# Mutating an antibody Fv against a bacterial HTH protein

The target was a DNA-binding HTH domain-containing protein from Gammaproteobacteria.

Target (residues cited without a prefix): MVTTGSWIQALQAWADQQLSLGNKGILDEATPLFERTLIDIALKHTAGRRRDAANLLGWGRNTLTRKIKELGTTHSTGAKSE

Starting Fv (heavy chain H: and light chain L:, each numbered sequentially): VH: QVQLQQSGAELVKPGASVKLSCKASGYTFRVFEMNWVRQRPEQGLEWIGWILAFFGNTQYNEKFKGKATLTTDTSSSTAYMQLSRLTSEDSAVYFCARELTMIILDYWGQGTLVTVSA VL: DIVMTQSPATLSVTPGDRVSLSCRASQSVGEFLHWYQQKSHESPRLLIKYVDELESGIPSRFSGSGSGSDFTLSINSVEPEDVGVYYCQNTYDEPVTFGAGTKLELK

The two are predicted to dock like this:
Amino acid sequence: MVTTGSWIQALQAWADQQLSLGNKGILDEATPLFERTLIDIALKHTAGRRRDAANLLGWGRNTLTRKIKELGTTHSTGAKSE
Amino acid sequence: QVQLQQSGAELVKPGASVKLSCKASGYTFRVFEMNWVRQRPEQGLEWIGWILAFFGNTQYNEKFKGKATLTTDTSSSTAYMQLSRLTSEDSAVYFCARELTMIILDYWGQGTLVTVSA
Amino acid sequence: DIVMTQSPATLSVTPGDRVSLSCRASQSVGEFLHWYQQKSHESPRLLIKYVDELESGIPSRFSGSGSGSDFTLSINSVEPEDVGVYYCQNTYDEPVTFGAGTKLELK
Repeated sequence: MVTTGSWIQALQAWADQQLSLGNKGILDEATPLFERTLIDIALKHTAGRRRDAANLLGWGRNTLTRKIKELGTTHSTGAKSE
Repeated sequence: QVQLQQSGAELVKPGASVKLSCKASGYTFRVFEMNWVRQRPEQGLEWIGWILAFFGNTQYNEKFKGKATLTTDTSSSTAYMQLSRLTSEDSAVYFCARELTMIILDYWGQGTLVTVSA
Repeated sequence: DIVMTQSPATLSVTPGDRVSLSCRASQSVGEFLHWYQQKSHESPRLLIKYVDELESGIPSRFSGSGSGSDFTLSINSVEPEDVGVYYCQNTYDEPVTFGAGTKLELK
């Protein structure tokens, strides 16, 4: 049986590398990747029914819809090195 | 504001290859898939595939495997599509489009016209 | 591939009309159905996600309904700027596919 290392270990390695390179604002990448991944999986399990998908994620009835809107309107705050 | 600026029109001969570009600004380039869509004259929209720069992974419509190759340059926030072995059937407008989630395309480039003519 | 069939192909209207555009999928797509508008010489623009969720900045005269394999885009009072082609898109399965479009034009 093949197991990837824990996804926590992969996250740790990635974050450590980013910070070691002097990159700031790493949540600008990590947060949307995490949320979009879980939203997409939950929607697949509910055939696109947003309220049921929100329930699977432990969110209130309208939270998934709000999160998708926020992802679409969020502008990057990651800056190029100075 | 999110902007996708595509490269200019291409006129090429059958059998040639072309590399189209799509420069992104106003969002975190690496973490939203860049999709490509074809629109042939008087025809609808066809999904080609996407690339996610963060992992470097791609997904292609089976119809375009071997025809299209997607890449990115993260340092310039630019996505590329190379089209190979062009025929007159490849004459179309090609759009890049940012994926919000689940291949729902919330921002589109202006399109690049490719004309394949002997 | 899932085939998306839109009807009518062309719809001629007068400003103020209430109109409905049909989209049918060759199999159920759940609620993975989205709508785009493309005006002449422009790129497509996302209108509606997940059957009925209006994209930010889209006028409230637009609405969507349906489920499974049968969907409708409605405009409750057409404005002249609504002229263009409307596409439905399924994202249930890959490849994701679009309908051939309904052209909305003024009489």

Every structure and binding effect here was computed rather than measured.

## 1. H:F32Q

H:F32, in CDR-H1, lay against target R36. With glutamine in place, the binder was predicted to fall far short of the starting design. No reliable pose emerged, suggesting that the ring's contact with the arginine mattered.

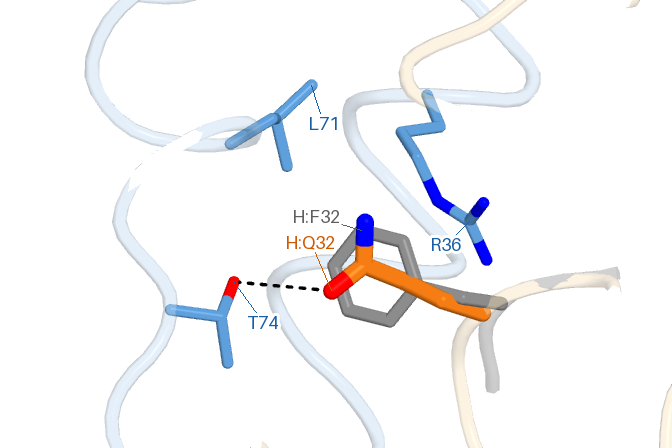
H:F32Q near target R36, L71 and T74, with the old side chain gray, the new one orange and target residues blue. Here and below, any dashes link polar atoms that lie close in one sampled model; the text goes by what most predictions agree on, which may be fewer bonds.

## 2. L:F32Y

L:F32, in CDR-L1, nestled against L43, K44, A47 and G48. The tyrosine variant was a much weaker predicted binder than the starting design. It could not be placed confidently, perhaps because this snug patch could not accommodate a hydroxyl.

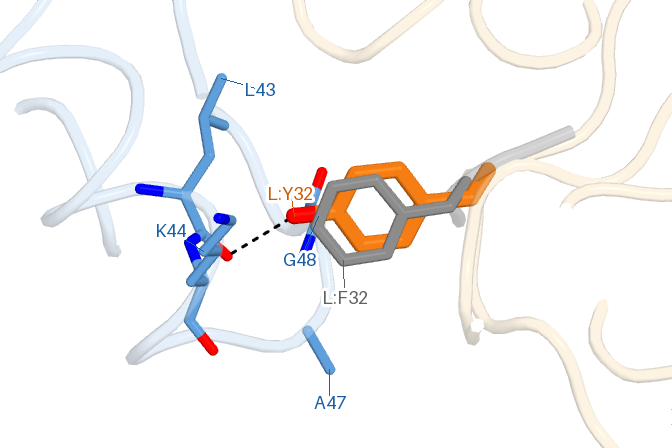
L:F32Y beside target L43, K44, A47 and G48.

## 3. H:M102T

H:M102, in CDR-H3, rested on D40 and K44. Threonine seemed to help modelled binding and was carried forward. It gave up K44 but kept D40 and added a hydrogen bond to it from its own backbone. A shorter, beta-branched side chain may have seated the loop better.

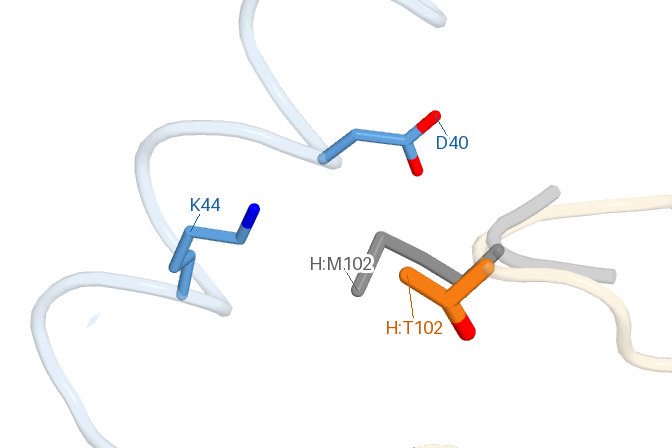
H:M102T with target D40 and K44.

## 4. H:L100I

H:L100, in CDR-H3, touched I68 and L71 while its backbone hydrogen-bonded to R36. With isoleucine, binding was expected to stay about the same, so leucine remained. Isoleucine kept R36 and L71, and H:T102 lost its hydrogen bond to D40. H:T101 took over I68, possibly compensating.

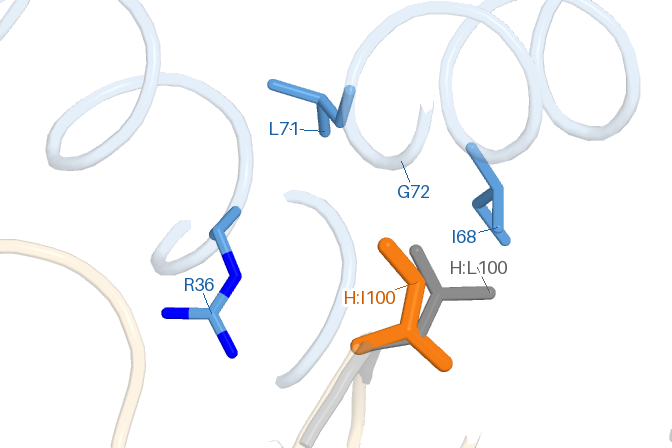
H:L100I among target R36, I68, L71 and G72.

## 5. H:F32D

This mutation replaced the ring lying against R36 with an acid. The binder was predicted to underperform the best design so far by a wide margin. No dependable pose was found; apparently an opposite charge could not substitute for aromatic packing on the arginine.

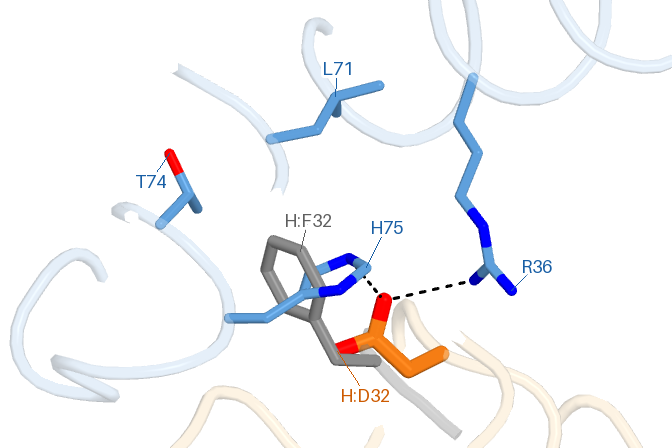
H:F32D near target R36, L71, T74 and H75.

## 6. L:F32L

Leucine replaced the ring covering L43, K44, A47 and G48. The variant was computed to be roughly equivalent to the best design so far and was not kept. Leucine reached only A47 and G48, while H:T102 picked up L43 and H:E33 approached the like-charged D40. Given the tyrosine result, a nonpolar side chain probably mattered more than aromaticity.

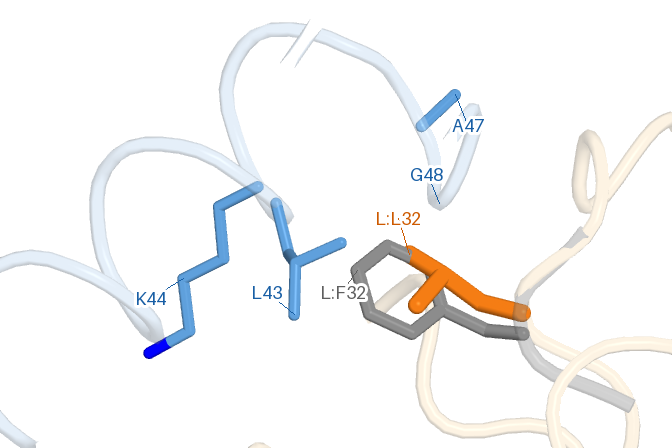
L:F32L beside target L43, K44, A47 and G48.

## 7. H:E99T

H:E99, in CDR-H3, hydrogen-bonded to R36 through its backbone, but its carboxylate sat near D40. Threonine improved predicted binding and was adopted. The backbone bond survived, and H:T102 gained L43. Relief of charge repulsion was the likely reason, although H:E33 now lay close to D40.

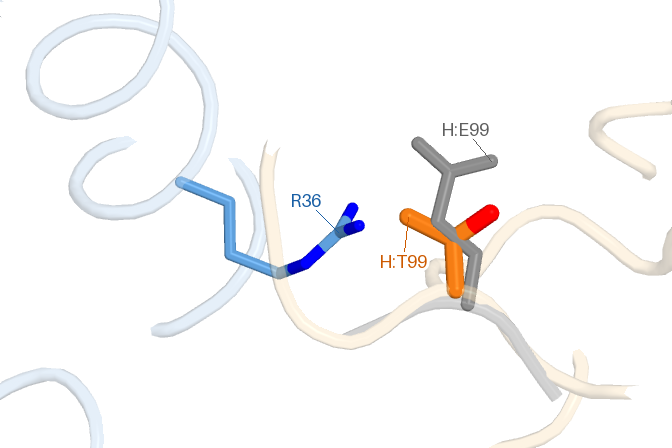
H:E99T with target R36.

## 8. L:E53D

L:E53, in CDR-L2, formed a salt bridge with R50 and touched T65. On shortening it to aspartate, affinity was expected to hold steady, and glutamate stayed. The T65 contact went and L:K49 gained I68, but the salt bridge, presumably the more useful interaction, persisted.

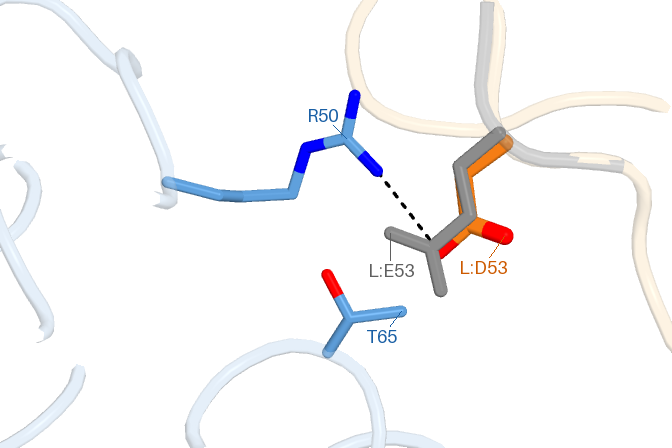
L:E53D with target R50 and T65.

## 9. H:L52H

H:L52, in CDR-H2, had no lasting contact with the target. With histidine in place, the binder matched the best design so far in prediction and was set aside. Histidine only grazed L33 and R36, probably too lightly to matter, and H:T99 lost its backbone bond to R36.

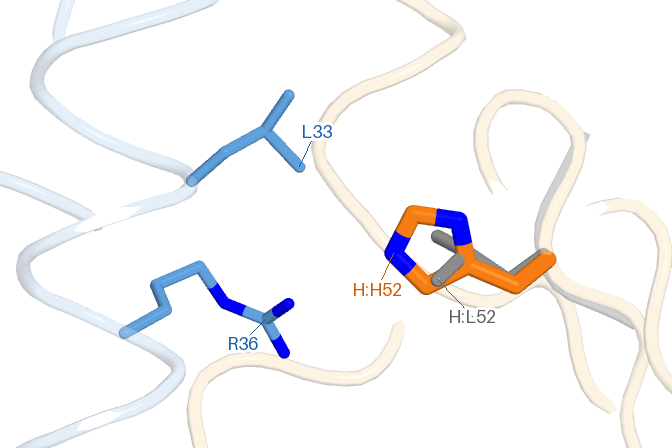
H:L52H near target L33 and R36.

## 10. H:G26D + H:V31A + H:R98Y + L:E53H

In CDR-H1, the backbones of H:G26 and H:V31 hydrogen-bonded to target H75 and R36 respectively, and the valine covered E29, P32 and L33. H:R98, in CDR-H3, bonded to the backbone of G72, while L:E53 engaged R50 and T65. Set against the best design so far, this variant was a far weaker predicted binder.

H:D26 skimmed T74 and H75, H:A31 kept only L33, H:Y98 disengaged, and L:H53 met R50 with a hydrogen bond and packing instead of a salt bridge. Further contacts with R36, R50 and I68 vanished, apparently outweighing gains at L71 and T74. No single mutation could be blamed.

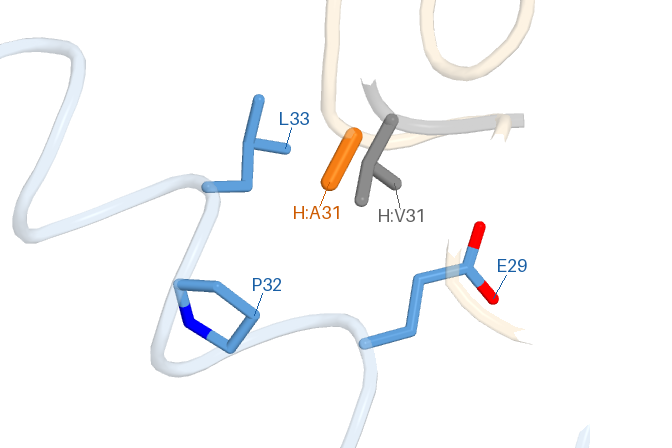
H:V31A with target E29, P32 and L33.

## 11. L:V29I

L:V29, in CDR-L1, only brushed A47. Isoleucine seemed neutral for computed binding and was not retained. Its contact was equally faint, so the extra carbon probably buried little target surface.

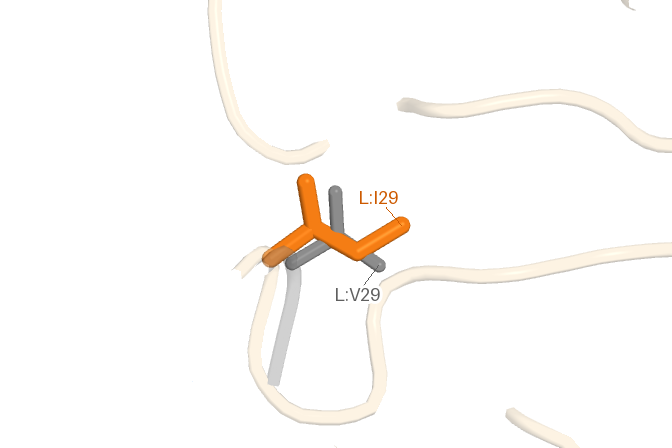
L:V29I, with no target residue near enough to draw.

## 12. H:F32T + H:F54I + H:Y107F + L:G30T

H:F32 lay on R36, and H:F54, in CDR-H2, spanned W14, E29 and L33. H:Y107 (CDR-H3) and L:G30 (CDR-L1) just reached G72 and A47 respectively. With these mutations applied, binding was expected to weaken sharply.

H:T32 scarcely met R36, H:I54 kept only W14, and H:F107 made no stable contact. The salt bridge from H:E33 to R36 broke, and H:T28 left E29. Gains included hydrogen bonds from L:T30 to A47 and from L:Y92 to K44. Losing the rings at H:32 and H:54 plausibly dominated, though the mutations were not separated.

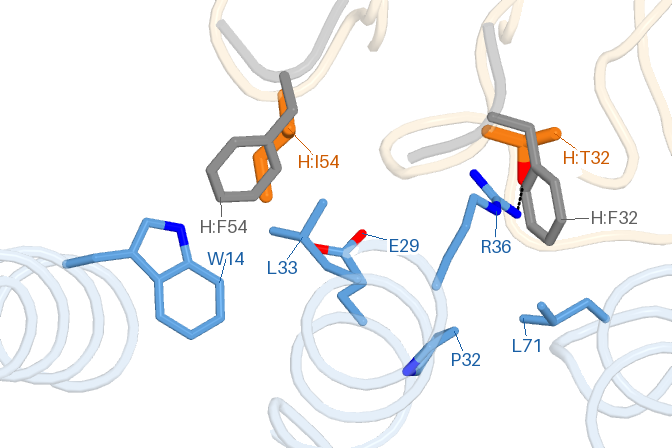
H:F54I and H:F32T with target W14, E29, P32, L33, R36 and L71.

## 13. L:Y50G

L:Y50, in CDR-L2, leaned on L43 and R50 and hydrogen-bonded to R50 through its backbone. With glycine in place, the modelled binder ran level with the best design so far, and tyrosine stayed. The backbone bond survived, but the ring's packing went, H:L100 lost L71 and L:E53 lost T65. The contacts did not explain why this cost so little.

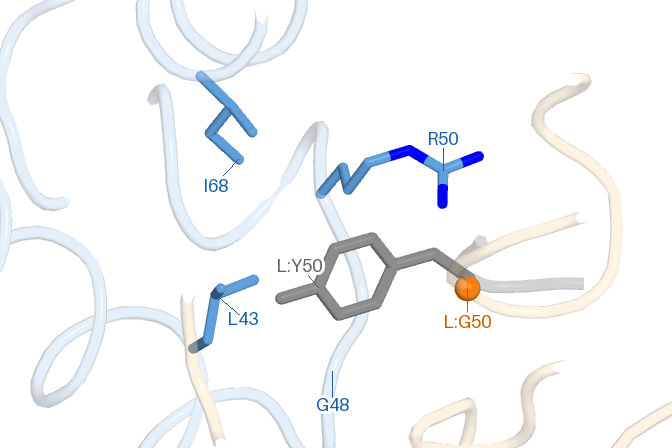
L:Y50G near target L43, G48, R50 and I68.

## 14. H:L52H + H:I104V + L:E53D + L:D93N

Only L:E53 had engaged the target steadily, at R50 and T65; H:L52, H:I104 (CDR-H3) and L:D93 (CDR-L3) had not. The variant was a stronger predicted binder than the best design so far, and all four mutations were carried forward.

L:D53 both packed against R50 and formed a salt bridge with it, H:H52 grazed L33 and R36, and H:V104 and L:N93 still lacked steady contacts. H:Y27 gained T74, while H:T99 and L:Y50 lost their backbone bonds to R36 and R50. Since H:L52H and L:E53D had each been neutral alone, the gain presumably came from the other two or from the combination; the contacts offered no clear explanation.

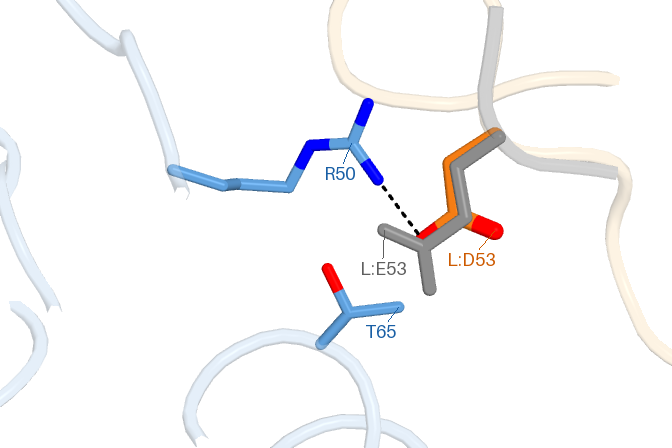
L:E53D in the combined variant, with target R50 and T65.

## 15. H:Y27E + H:V31F + H:L100W + L:S56Q

H:Y27, in CDR-H1, touched T74, and L:S56, in CDR-L2, brushed K69. H:V31 covered E29 and P32, H:L100 covered I68 and L71, and both backbones bonded to R36. The combination seemed to hurt predicted binding badly. No trustworthy complex was obtained. Bulky rings at H:31 and H:100 may have crowded the target helices, though neither was tested alone.

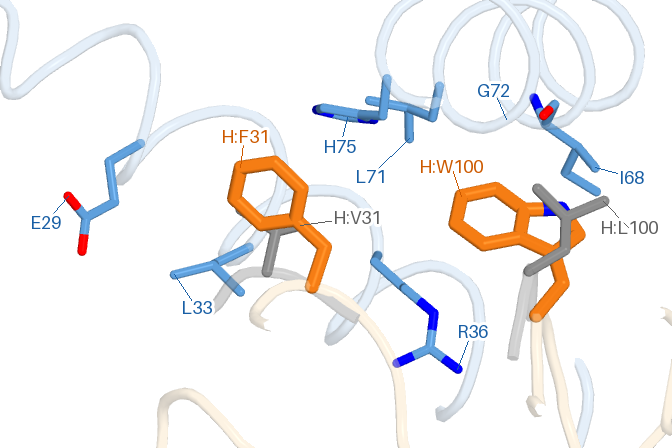
H:V31F and H:L100W with target E29, L33, R36, I68, L71, G72 and H75.

## 16. L:K49L

The framework residue L:K49 made glancing contact with I68. With leucine, binding was expected to be essentially unchanged, so lysine remained. H:Y27 lost T74, and leucine still only skimmed I68, probably too distant for its hydrophobicity to help.

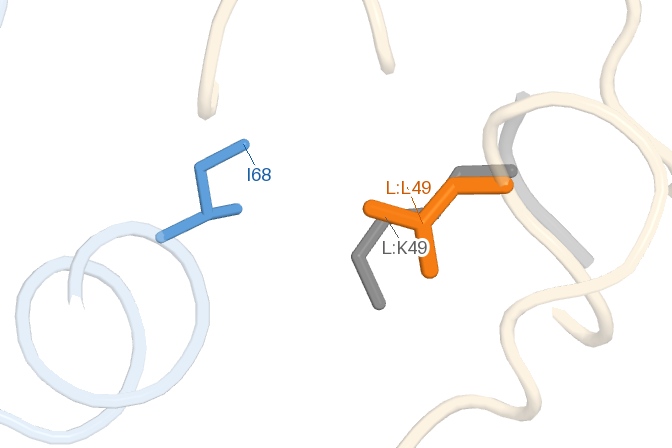
L:K49L near target I68.

## 17. H:T102I

H:T102 sat against D40 and L43, with its backbone bonded to D40. With isoleucine in place, the binder was predicted to match the best design so far, and threonine stayed. Isoleucine lost the hydrogen bond but added K44. Elsewhere, H:T101 gained I68, L:Y50 gained G48, H:Y27 left T74 and H:E33 moved away from D40. Threonine's earlier advantage over methionine may therefore have owed more to branched shape than to polarity.

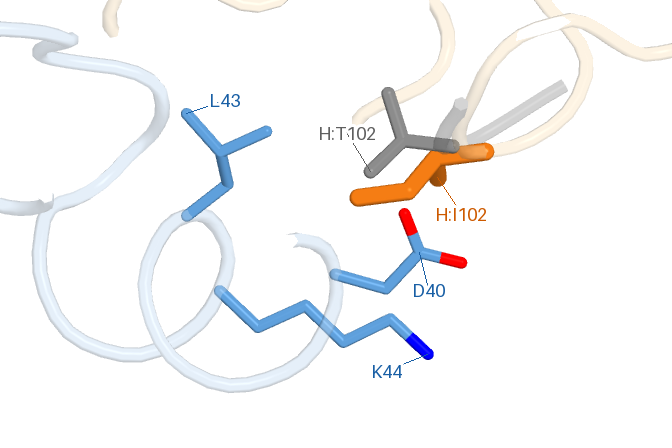
H:T102I with target D40, L43 and K44.

## What the predictions favored

The best design overall carried H:L52H + H:E99T + H:M102T + H:I104V + L:E53D + L:D93N. It had a confidently modelled interface and was predicted to bind far better than the start.

Final sequence: VH: QVQLQQSGAELVKPGASVKLSCKASGYTFRVFEMNWVRQRPEQGLEWIGWIHAFFGNTQYNEKFKGKATLTTDTSSSTAYMQLSRLTSEDSAVYFCARTLTTIVLDYWGQGTLVTVSA VL: DIVMTQSPATLSVTPGDRVSLSCRASQSVGEFLHWYQQKSHESPRLLIKYVDDLESGIPSRFSGSGSGSDFTLSINSVEPEDVGVYYCQNTYNEPVTFGAGTKLELK

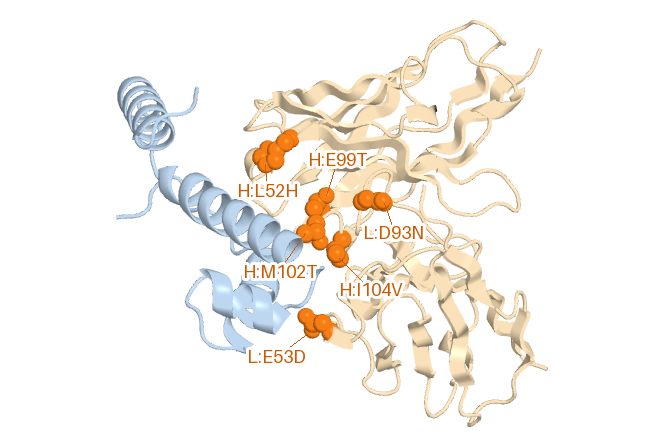
The final complex, with the target pale blue, the binder pale orange and side chains that differ from the start as orange spheres.

The heavy chain's modelled grip centered on target R36, with phenylalanine at H:32, a salt bridge from H:E33 and backbone bonds from H:V31 and H:L100. Around it, the predictions favored leucine or isoleucine at H:100, a beta-branched residue at H:102 and neutral threonine over glutamate at H:99, near D40. H:F54 on W14 and L33, H:R30 paired with E29, and H:R98 bonded to G72 also persisted, though none was tested singly.

On the light chain, the predictions favored a nonpolar residue at L:32, beside the backbone bond between L:E31 and A47. Acids at L:52 and L:53 held R50, with either length tolerated at L:53, whereas the ring at L:50 appeared dispensable.

The predictions argued against polar or acidic replacements for H:F32 and against tyrosine at L:32. Less certainly, because the mutations came in groups, they also disfavored bulky aromatics at H:31 and H:100 and trimming several packing side chains at once.